Target, a glycerophosphodiester phosphodiesterase from Bacillaceae: MASLTIFGHRGSSGTHPENTLISFQAANKAGANGIELDVQLTKDGIPVVIHDERVDRTTNGVGWVKDFLYEDLIRLDAGQSFSSRFQGTPIPSLDEVLEWITSTTLSLNIELKTGYVSYEGIEDKILALLNHYQLKDRCIISSFNHYSVKHITQTDSPPETAILIMEKLVEPWDYLKKVGAHGLHIEWQSLDEDLMHNTQKRGIPVRAFTVNDQKEILKAQKLGCDAIFTDFPASSIQSF

Starting binder, a 75-residue minibinder: DIIERFAKRLEYYNPKEFKSLLRGVKIYIEDFFGGGFEELAEKYFPRIKSVEEFIEFLKLFSTSELRRLYYYLFV

Predicted starting complex, target first:
């Protein structure tokens, strides 16, 4: 079987509260090759791990992440919205997650959430943290905001980068060169043989999100995807 | 088809996750779509008790609006 890298999407988010340490720990325990997480900034400039620009969906709080001081944000319950057995689970800082990752062999994908909210300095703050923990070589930085990706690619000794897209682009390999990005992260339903042939021919990694069905996992593997992002790393691993 | 993408993504949601999804949808509509969609949500949200009813609710939106909502919730 060709190897397929398995990233736990926001950790093991199908079984544990998304974007929390307990979700990341569950993905690691399941044998995932890496984890994917989303980063935003607090009012006082602390990188925190949360997908939405607002706290309302995944916590007991109300409001924009950018309007919380970090010390107030971490008092929110980010576990009970998934299941009452996870009551009291906090939103983690990126610093906390990176410190924990150093005790593992996991690869890391960091998604920058810069499409709606402009977070001044977020790219450089994330790079500084990766450098502090010596994790640049284990990390991929991705975004739907390709200007954020371009910013990363233009720094000294950047980590690997990828652009995120939902739909197929005409000749995305040429567009990647304009951004300076290494890889392409694409919604799984937009995969096809022509895309995979042309990207493989050029040494461009292609990673598919969000792939949860065993049938879809096997299809992504057959097409030759470099990785998948899945909410269910344990069951995805068992497909092999 | 974007509605099929929603249905596929929701296939594995437990009841608490679905409640949280609906809370997220309501907040998104209020904050990002504007006033006309707030009325729409108030009219239809009390009737949404299942994923199937939510999928029917989604059919009230344009493809562009559904892609923005999908991105906000799942991507």
């Amino acid at each position: 079987m060709a190897s397929l890298t398995i990233f736990g999407h926001r950790g093991s988010s199908g079984t544990h509260p998304e974007n929390t340490l307990i979700s990341f720990q569950a993905a690691n325990k399941a044998g995932a090759n890496g984890i994917e997480l989303d980063v935003q900034l607090t009012k006082d400039g602390i990188p925190v791990v949360i997908h939405d620009e607002r706290v309302d969906r995944t916590t007991n709080g109300v409001g924009w992440v950018k309007d919380f001081l970090y010390e107030d944000l971490i008092r929110l319950d980010a576990g009970q919205s998934f299941s009452s057995r996870f009551q009291g689970t906090p939103i983690p800082s990126l610093d906390e997650v990176l410190e924990w990752i150093t005790s593992t062999t996991l690869s890391l994908n960091i998604e920058l959430k810069t499409g709606y909210v402009s977070y001044e300095g977020i790219e450089d703050k994330i790079l500084a943290l990766l450098n502090h923990y010596q994790l640049k070589d284990r990390c991929i930085i991705s975004s739907f905001n390709h200007y954020s990706v371009k910013h990363i690619t233009q720094t000294d000794s950047p980590p690997e980068t990828a652009i995120l897209i939902m739909e197929k682009l005409v000749e995305p390999w040429d567009y990647l060169k304009k951004v300076g990005a290494h890889g392409l992260h694409i919604e799984w339903q937009s995969l096809d043989e022509d895309l995979m042939h042309n990207t493989q021919k050029r040494g461009i990694p292609v990673r598919a999100f969000t792939v949860n069905d065993q049938k879809e996992i096997l299809k992504a593997q057959k097409l030759g995807c470099d990785a998948i992002f899945t909410d269910f790393p344990a069951s995805s691993i068992q497909s092999f | 088809d974007i509605i099929e993408r929603f249905a596929k993504r929701l296939e594995y949601y437990n009841p608490k996750e679905f409640k949280s999804l609906l809370r997220g949808v309501k907040i998104y509509i209020e904050d990002f779509f504007g006033g006309g969609f707030e009325e729409l949500a108030e009219k239809y949200f009390p009737r949404i008790k299942s994923v199937e009813e939510f999928i029917e609710f989604l059919k009230l939106f344009s493809t562009s609006e559904l892609r923005r909502l999908y991105y906000y919730l799942f991507v």

The site consists mostly of target loops, bearing charged residues such as Arg54, Asp56 and Asp231 and hydrophobic ones such as Phe82, Phe144 and Met166. The binder meets it mainly through helices 1, 2 and 5 and its C-terminus. All structures and binding changes here come from computation, not experiment. Edits are always to the binder, and each variant is built on and compared with the incumbent, the best design so far.

## Variant 1

The binder's terminal Val75 packs against target Phe144, Met166 and Phe209, and its backbone hydrogen-bonds to target His51. What does Val75→His do?

Result: It is predicted to bind far worse, and no reliable binding arrangement emerges. The larger, polar ring may fit this hydrophobic pocket poorly.

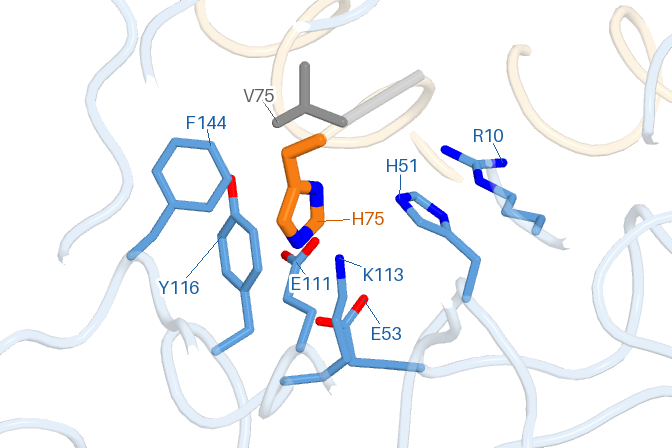
Val75→His near target His51 and Phe144, with the old side chain gray, the new one orange and target residues blue. In every panel, a dashed line is a polar contact in that particular model; the text goes by what most predictions agree on, which may be fewer bonds.

## Variant 2

Binder Asn14, in a loop, hydrogen-bonds to the backbone of target Phe82. How does Asn14→Val fare?

Result: It ranks worse, and the binder's placement becomes uncertain. Valine's side chain cannot hydrogen-bond, which probably costs the loop an anchor.

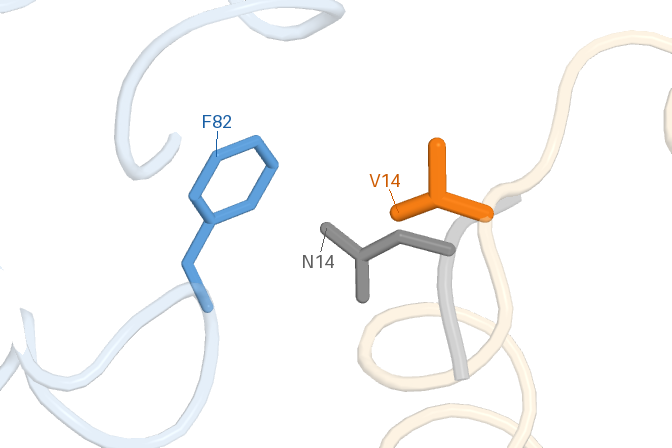
Asn14→Val beside target Phe82.

## Variant 3

Glu65, on binder helix 5, has no lasting contact with the target. What follows from Glu65→Asn?

Result: The edit is computed to be favorable and enters the incumbent. Asn65 makes no steady contact either, and binder Arg5 stops packing on target Glu187. The contacts do not explain the gain.

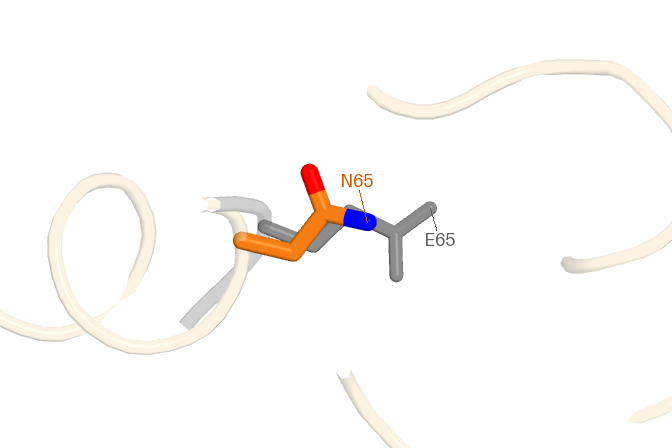
Glu65→Asn, with no target residue close enough to draw.

## Variant 4

In the new incumbent, binder Val75 still rests on target Phe144, Met166 and Phe209. How does Val75→His fare here?

Result: It is predicted to weaken binding. His75 touches Phe144 and Phe209 and makes a backbone hydrogen bond to target His51, but loses Met166. Again, the ring may be an awkward fit.

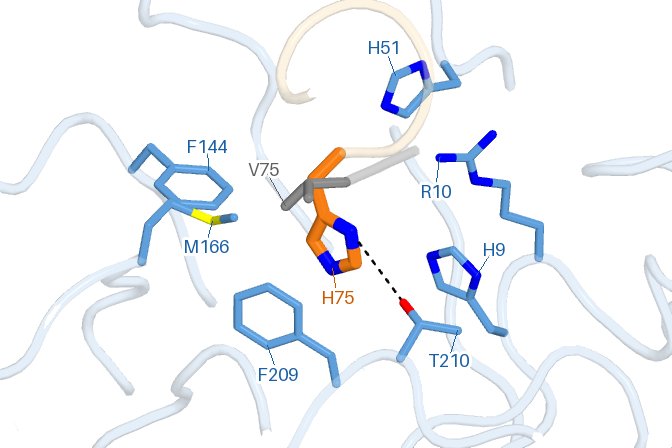
Val75→His among target His51, Phe144, Met166 and Phe209.

## Variant 5

Binder Ile27 packs on target Arg54 and Asp56, Tyr70 on target Met166, and Phe74's backbone hydrogen-bonds to target Arg10. What about Ile27→Leu/Tyr70→Pro/Phe74→Ser?

Result: The variant ranks far worse, with no dependable model of the complex. Proline could disrupt helix 5, but no single edit can be blamed.

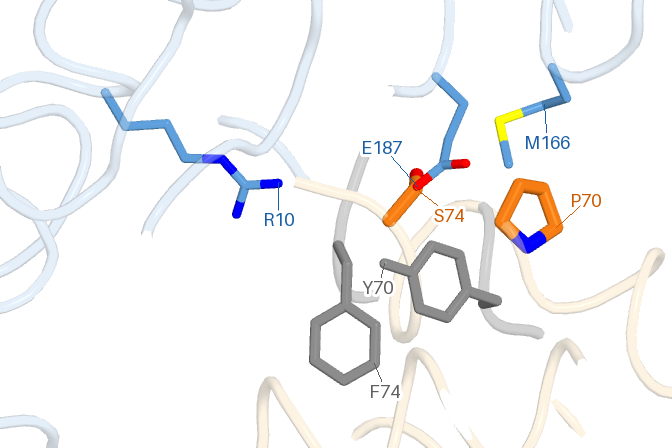
Tyr70→Pro and Phe74→Ser, overlaid on the incumbent's pose near target Arg10, Met166 and Glu187.

## Variant 6

Arg5, on binder helix 1, forms a salt bridge with target Glu187 and both packs on and hydrogen-bonds to target Gln189. What does Arg5→Lys change?

Result: Predicted binding is about the same, and the incumbent stays. Lys5 keeps the bridge and packing without the hydrogen bond, and binder Phe74 loses its bond to target Arg10. Either positive side chain seems to serve.

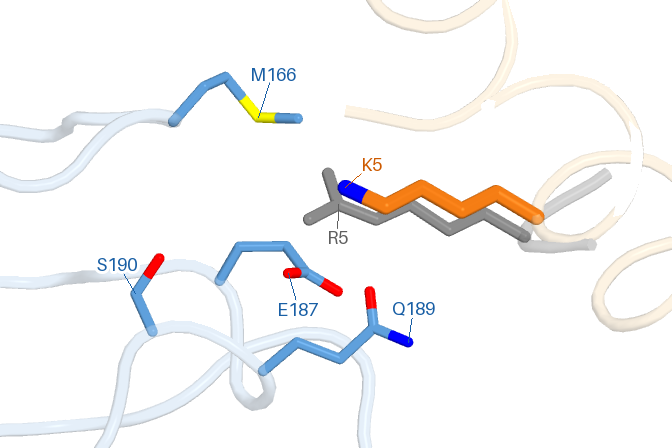
Arg5→Lys near target Glu187 and Gln189.

## Variant 7

Binder Gly24 grazes target Arg57, Tyr71 packs on target Phe144, and Val75 sits in its pocket. How does Gly24→Tyr/Tyr71→Trp/Val75→Phe rank?

Result: It ranks worse. On the target, Tyr24 reaches Asp52 and Arg57, Trp71 keeps Phe144, and Phe75 adds packing on Glu187 and backbone hydrogen bonds to His51 and Lys113. However, binder Arg9 loses target Thr210 and Asp231 and approaches positively charged Arg10. The combined bulk may displace helix 1.

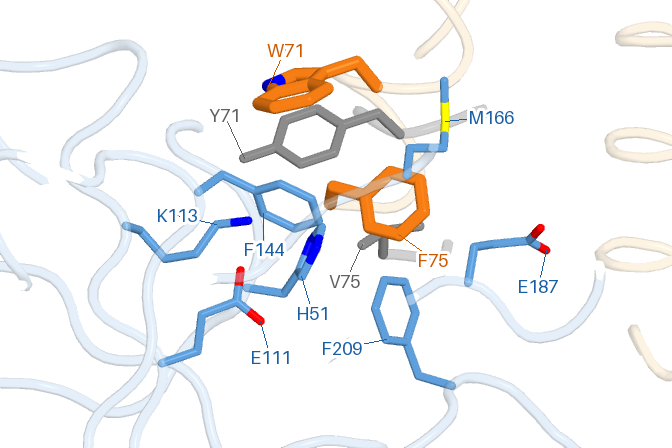
Tyr71→Trp and Val75→Phe near target Phe144, Met166, Glu187 and Phe209.

## Variant 8

Arg23, on binder helix 2, hydrogen-bonds to the backbone of target Asp56. What is the effect of Arg23→Gly?

Result: The edit is computed to be strongly unfavorable, leaving the binder without a well-defined position. Glycine removes the hydrogen-bonding side chain and may also loosen the helix.

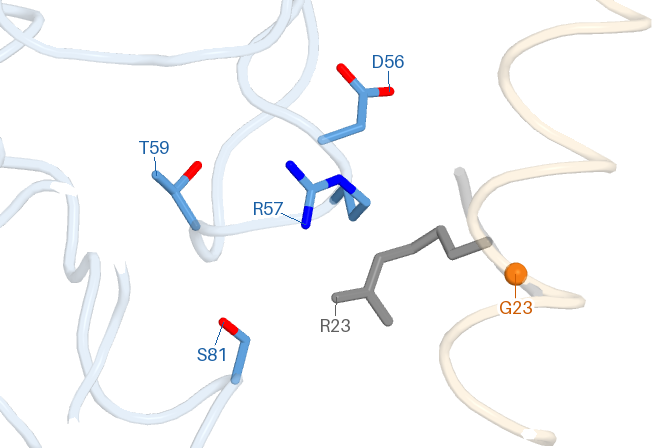
Arg23→Gly near target Asp56, Arg57 and Thr59.

## Variant 9

Besides binder Arg23's bond to target Asp56, Ile27 packs on target Arg54 and Asp56, and Arg67 forms a salt bridge with target Glu167. What does Arg23→Glu/Ile27→Val/Arg67→Ser do?

Result: The variant is predicted to bind worse. Val27 retains its packing, Ser67 has no steady partner, and Glu23 puts negative charge beside Asp56. Repulsion and the lost bridge could both contribute.

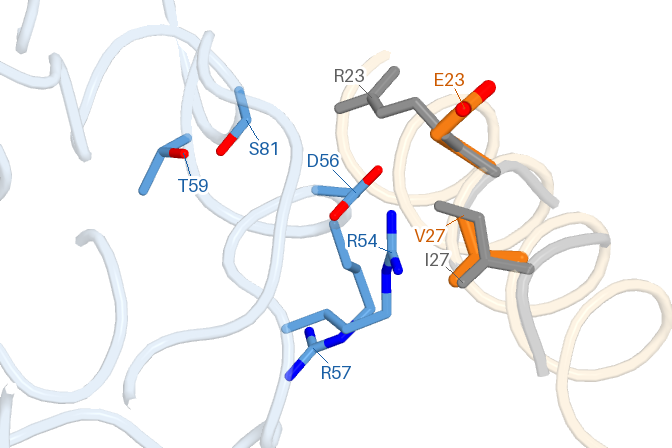
Arg23→Glu and Ile27→Val near target Arg54 and Asp56.

## Variant 10

Binder Arg9 packs on target Thr210 and forms a salt bridge with target Asp231. How does Arg9→Glu fare?

Result: It is predicted to weaken binding. Both contacts go, and Glu9 lies near Asp231, so an attraction has probably become a repulsion.

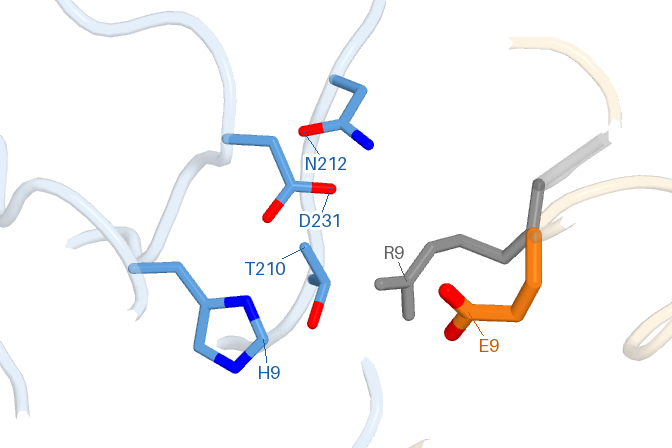
Arg9→Glu near target Thr210 and Asp231.

## Variant 11

Binder Val75 contacts target Phe144, Met166 and Phe209. What happens with Val75→Ser?

Result: The ranking barely moves, so valine stays. Ser75 loses Met166 but keeps both phenylalanines, and its backbone hydrogen-bonds to target Arg10 and His51. Binder Tyr72 and Leu73 also gain backbone bonds there, perhaps offsetting the reduced packing.

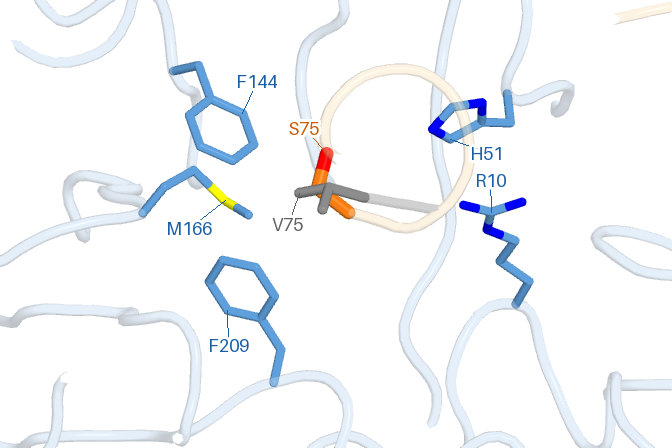
Val75→Ser among target Arg10, His51, Phe144 and Phe209.

## Variant 12

Glu17, on binder helix 2, packs against target Phe82. What does Glu17→Gln bring?

Result: It is predicted to strengthen binding and is carried forward. Gln17 keeps that packing, while binder Phe32 loses target Trp64 and Phe74 its bond to target Arg10. A neutral amide may suit the aromatic neighbor better, though no new contact explains the gain.

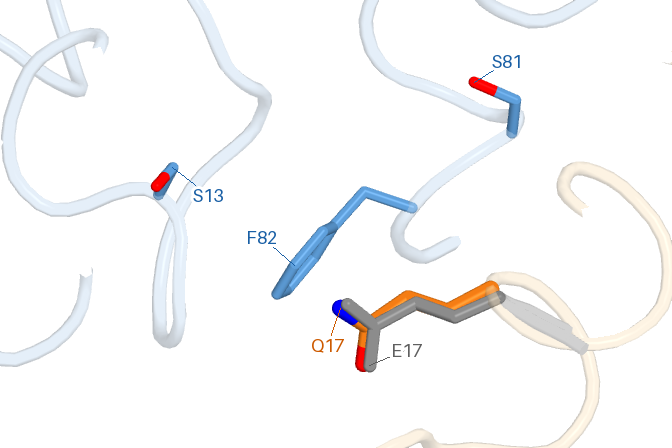
Glu17→Gln near target Ser81 and Phe82.

## Variant 13

Binder Lys8 packs on target Asp213 and forms a salt bridge with it. How does Lys8→Phe rank?

Result: It ranks far worse. Phe8 packs on target Trp188 instead, and binder Arg5 regains packing on target Glu187. These contacts apparently cannot replace the charge pair.

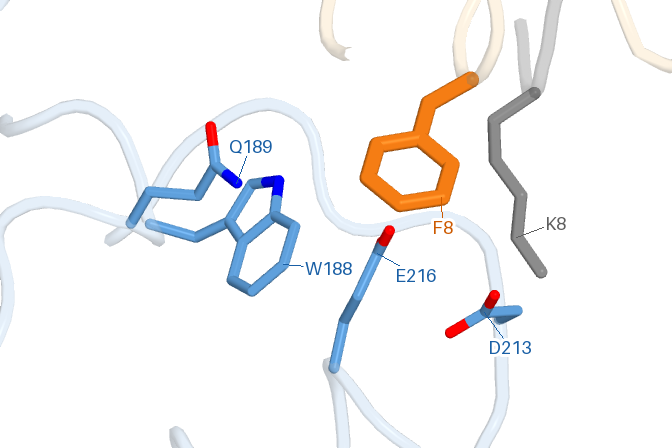
Lys8→Phe near target Trp188 and Asp213.

## Variant 14

Binder Lys16 packs on target Phe82, Ser83 and Ser84, Tyr71 on target Met166, and Leu73's backbone hydrogen-bonds to target Arg10. What about Lys16→Gln/Tyr71→Arg/Leu73→Phe?

Result: The variant is predicted to bind better and becomes the incumbent. On the target, Gln16 packs on Ser81 and Phe82, Arg71 on Phe144 and Met166, and Phe73 on Arg57. Binder Ser20 shifts its hydrogen bond from Arg57 to Ser81, and Phe32 regains Trp64. Arginine often pairs well with aromatic rings, which may help, but the credit cannot be divided.

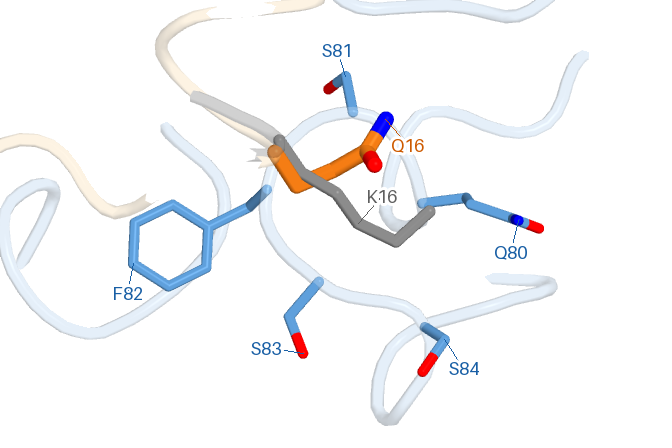
Lys16→Gln beside target Ser81, Phe82 and Ser83.

## Variant 15

Binder Phe32 packs on target Trp64 and Tyr116. What does Phe32→His do?

Result: Predicted binding is essentially unchanged, and the edit is not kept. His32 holds both contacts, suggesting that either flat ring suffices. Elsewhere, binder Tyr72 gains packing on target Glu53, and Lys8 loses packing on target Asp213.

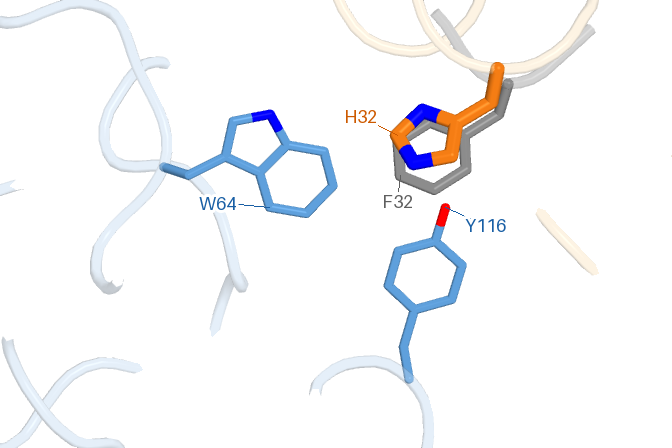
Phe32→His beside target Trp64 and Tyr116.

## Variant 16

Binder Ser20 packs on target Ser81 and hydrogen-bonds to its backbone. How does Ser20→Gly fare?

Result: It ranks about level with the incumbent, which stays. Gly20 only brushes target Asp56 and Arg57, but binder Gln16 and Gln17 gain hydrogen bonds to the backbone of target Gln80 and Ser81, possibly compensating.

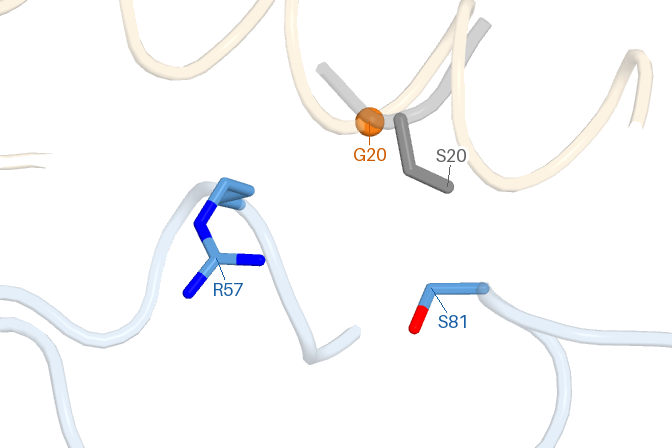
Ser20→Gly near target Arg57 and Ser81.

## Variant 17

With binder Ser20 still bonded to target Ser81, what does Ser20→Gln do?

Result: The edit is computed to be strongly unfavorable. Gln20 packs on Ser81 without the hydrogen bond, though binder Arg67 regains its bridge to target Glu167. Since glycine is tolerated without that bond, crowding is the likelier cause.

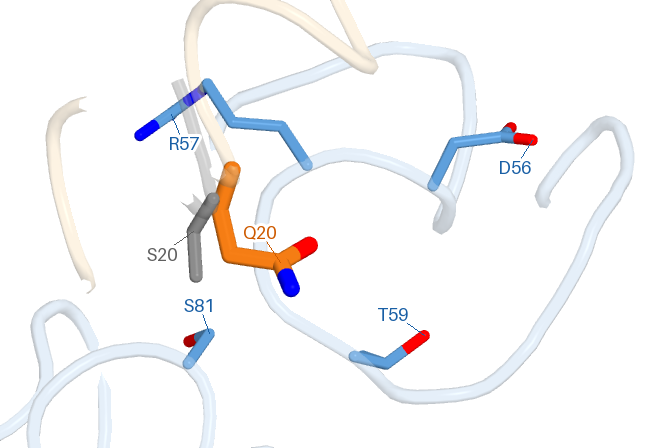
Ser20→Gln among target Asp56, Arg57, Thr59 and Ser81.

## Variant 18

Binder Val75 still packs on target Phe144, Met166 and Phe209. How does Val75→Ser fare in this incumbent?

Result: There is again little predicted difference, and valine remains. Ser75 loses Met166, keeps the phenylalanines and makes backbone hydrogen bonds to target His9 and Arg10. Small size may matter more here than hydrophobicity.

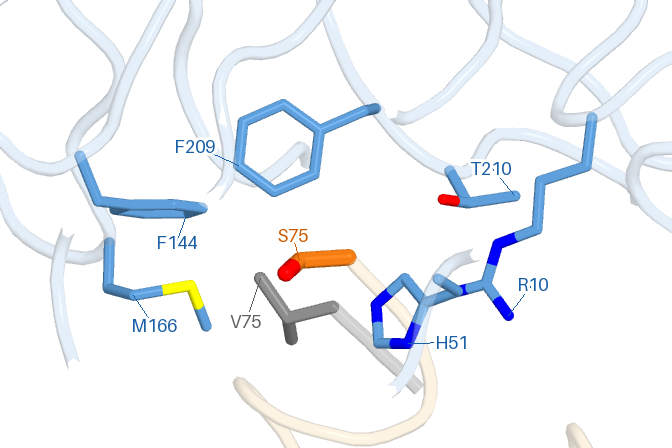
Val75→Ser among target His9, Arg10, Phe144 and Phe209.

## What the predictions favor

The best design is variant 14, carrying Lys16→Gln/Glu17→Gln/Glu65→Asn/Tyr71→Arg/Leu73→Phe. It ranks far better than the start, and its interface is modelled with confidence.

Its sequence: DIIERFAKRLEYYNPQQFKSLLRGVKIYIEDFFGGGFEELAEKYFPRIKSVEEFIEFLKLFSTSNLRRLYRYFFV

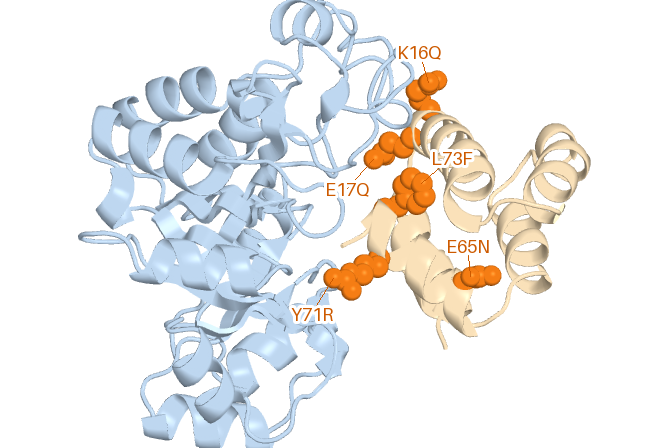
The final complex, with the target pale blue, the binder pale orange and side chains that differ from the start as orange spheres.

On binder helix 1, the predictions favor positive charge: arginine or lysine at 5 for target Glu187, Lys8 for target Asp213 and Arg9 for target Asp231. Along the target's Ser81–Phe82 loop, they favor a hydrogen-bonding Asn14, a neutral Gln17 and a small residue at 20. Further along helix 2, Arg23 bonds to the target's backbone, and either phenylalanine or histidine at 32 suits target Trp64 and Tyr116.

At the binder's C-terminus, valine or serine at 75 fits against target Phe144 and Phe209. Arg71 and Phe73 are supported only together with Gln16, and Asn65 helps for no evident reason.

The predictions argue against bulk at binder positions 20 and 75, valine at 14, phenylalanine at 8, glycine at 23 and glutamate at 9. Glutamate at 23 and proline at 70 are also suspect, though each appears only alongside other edits.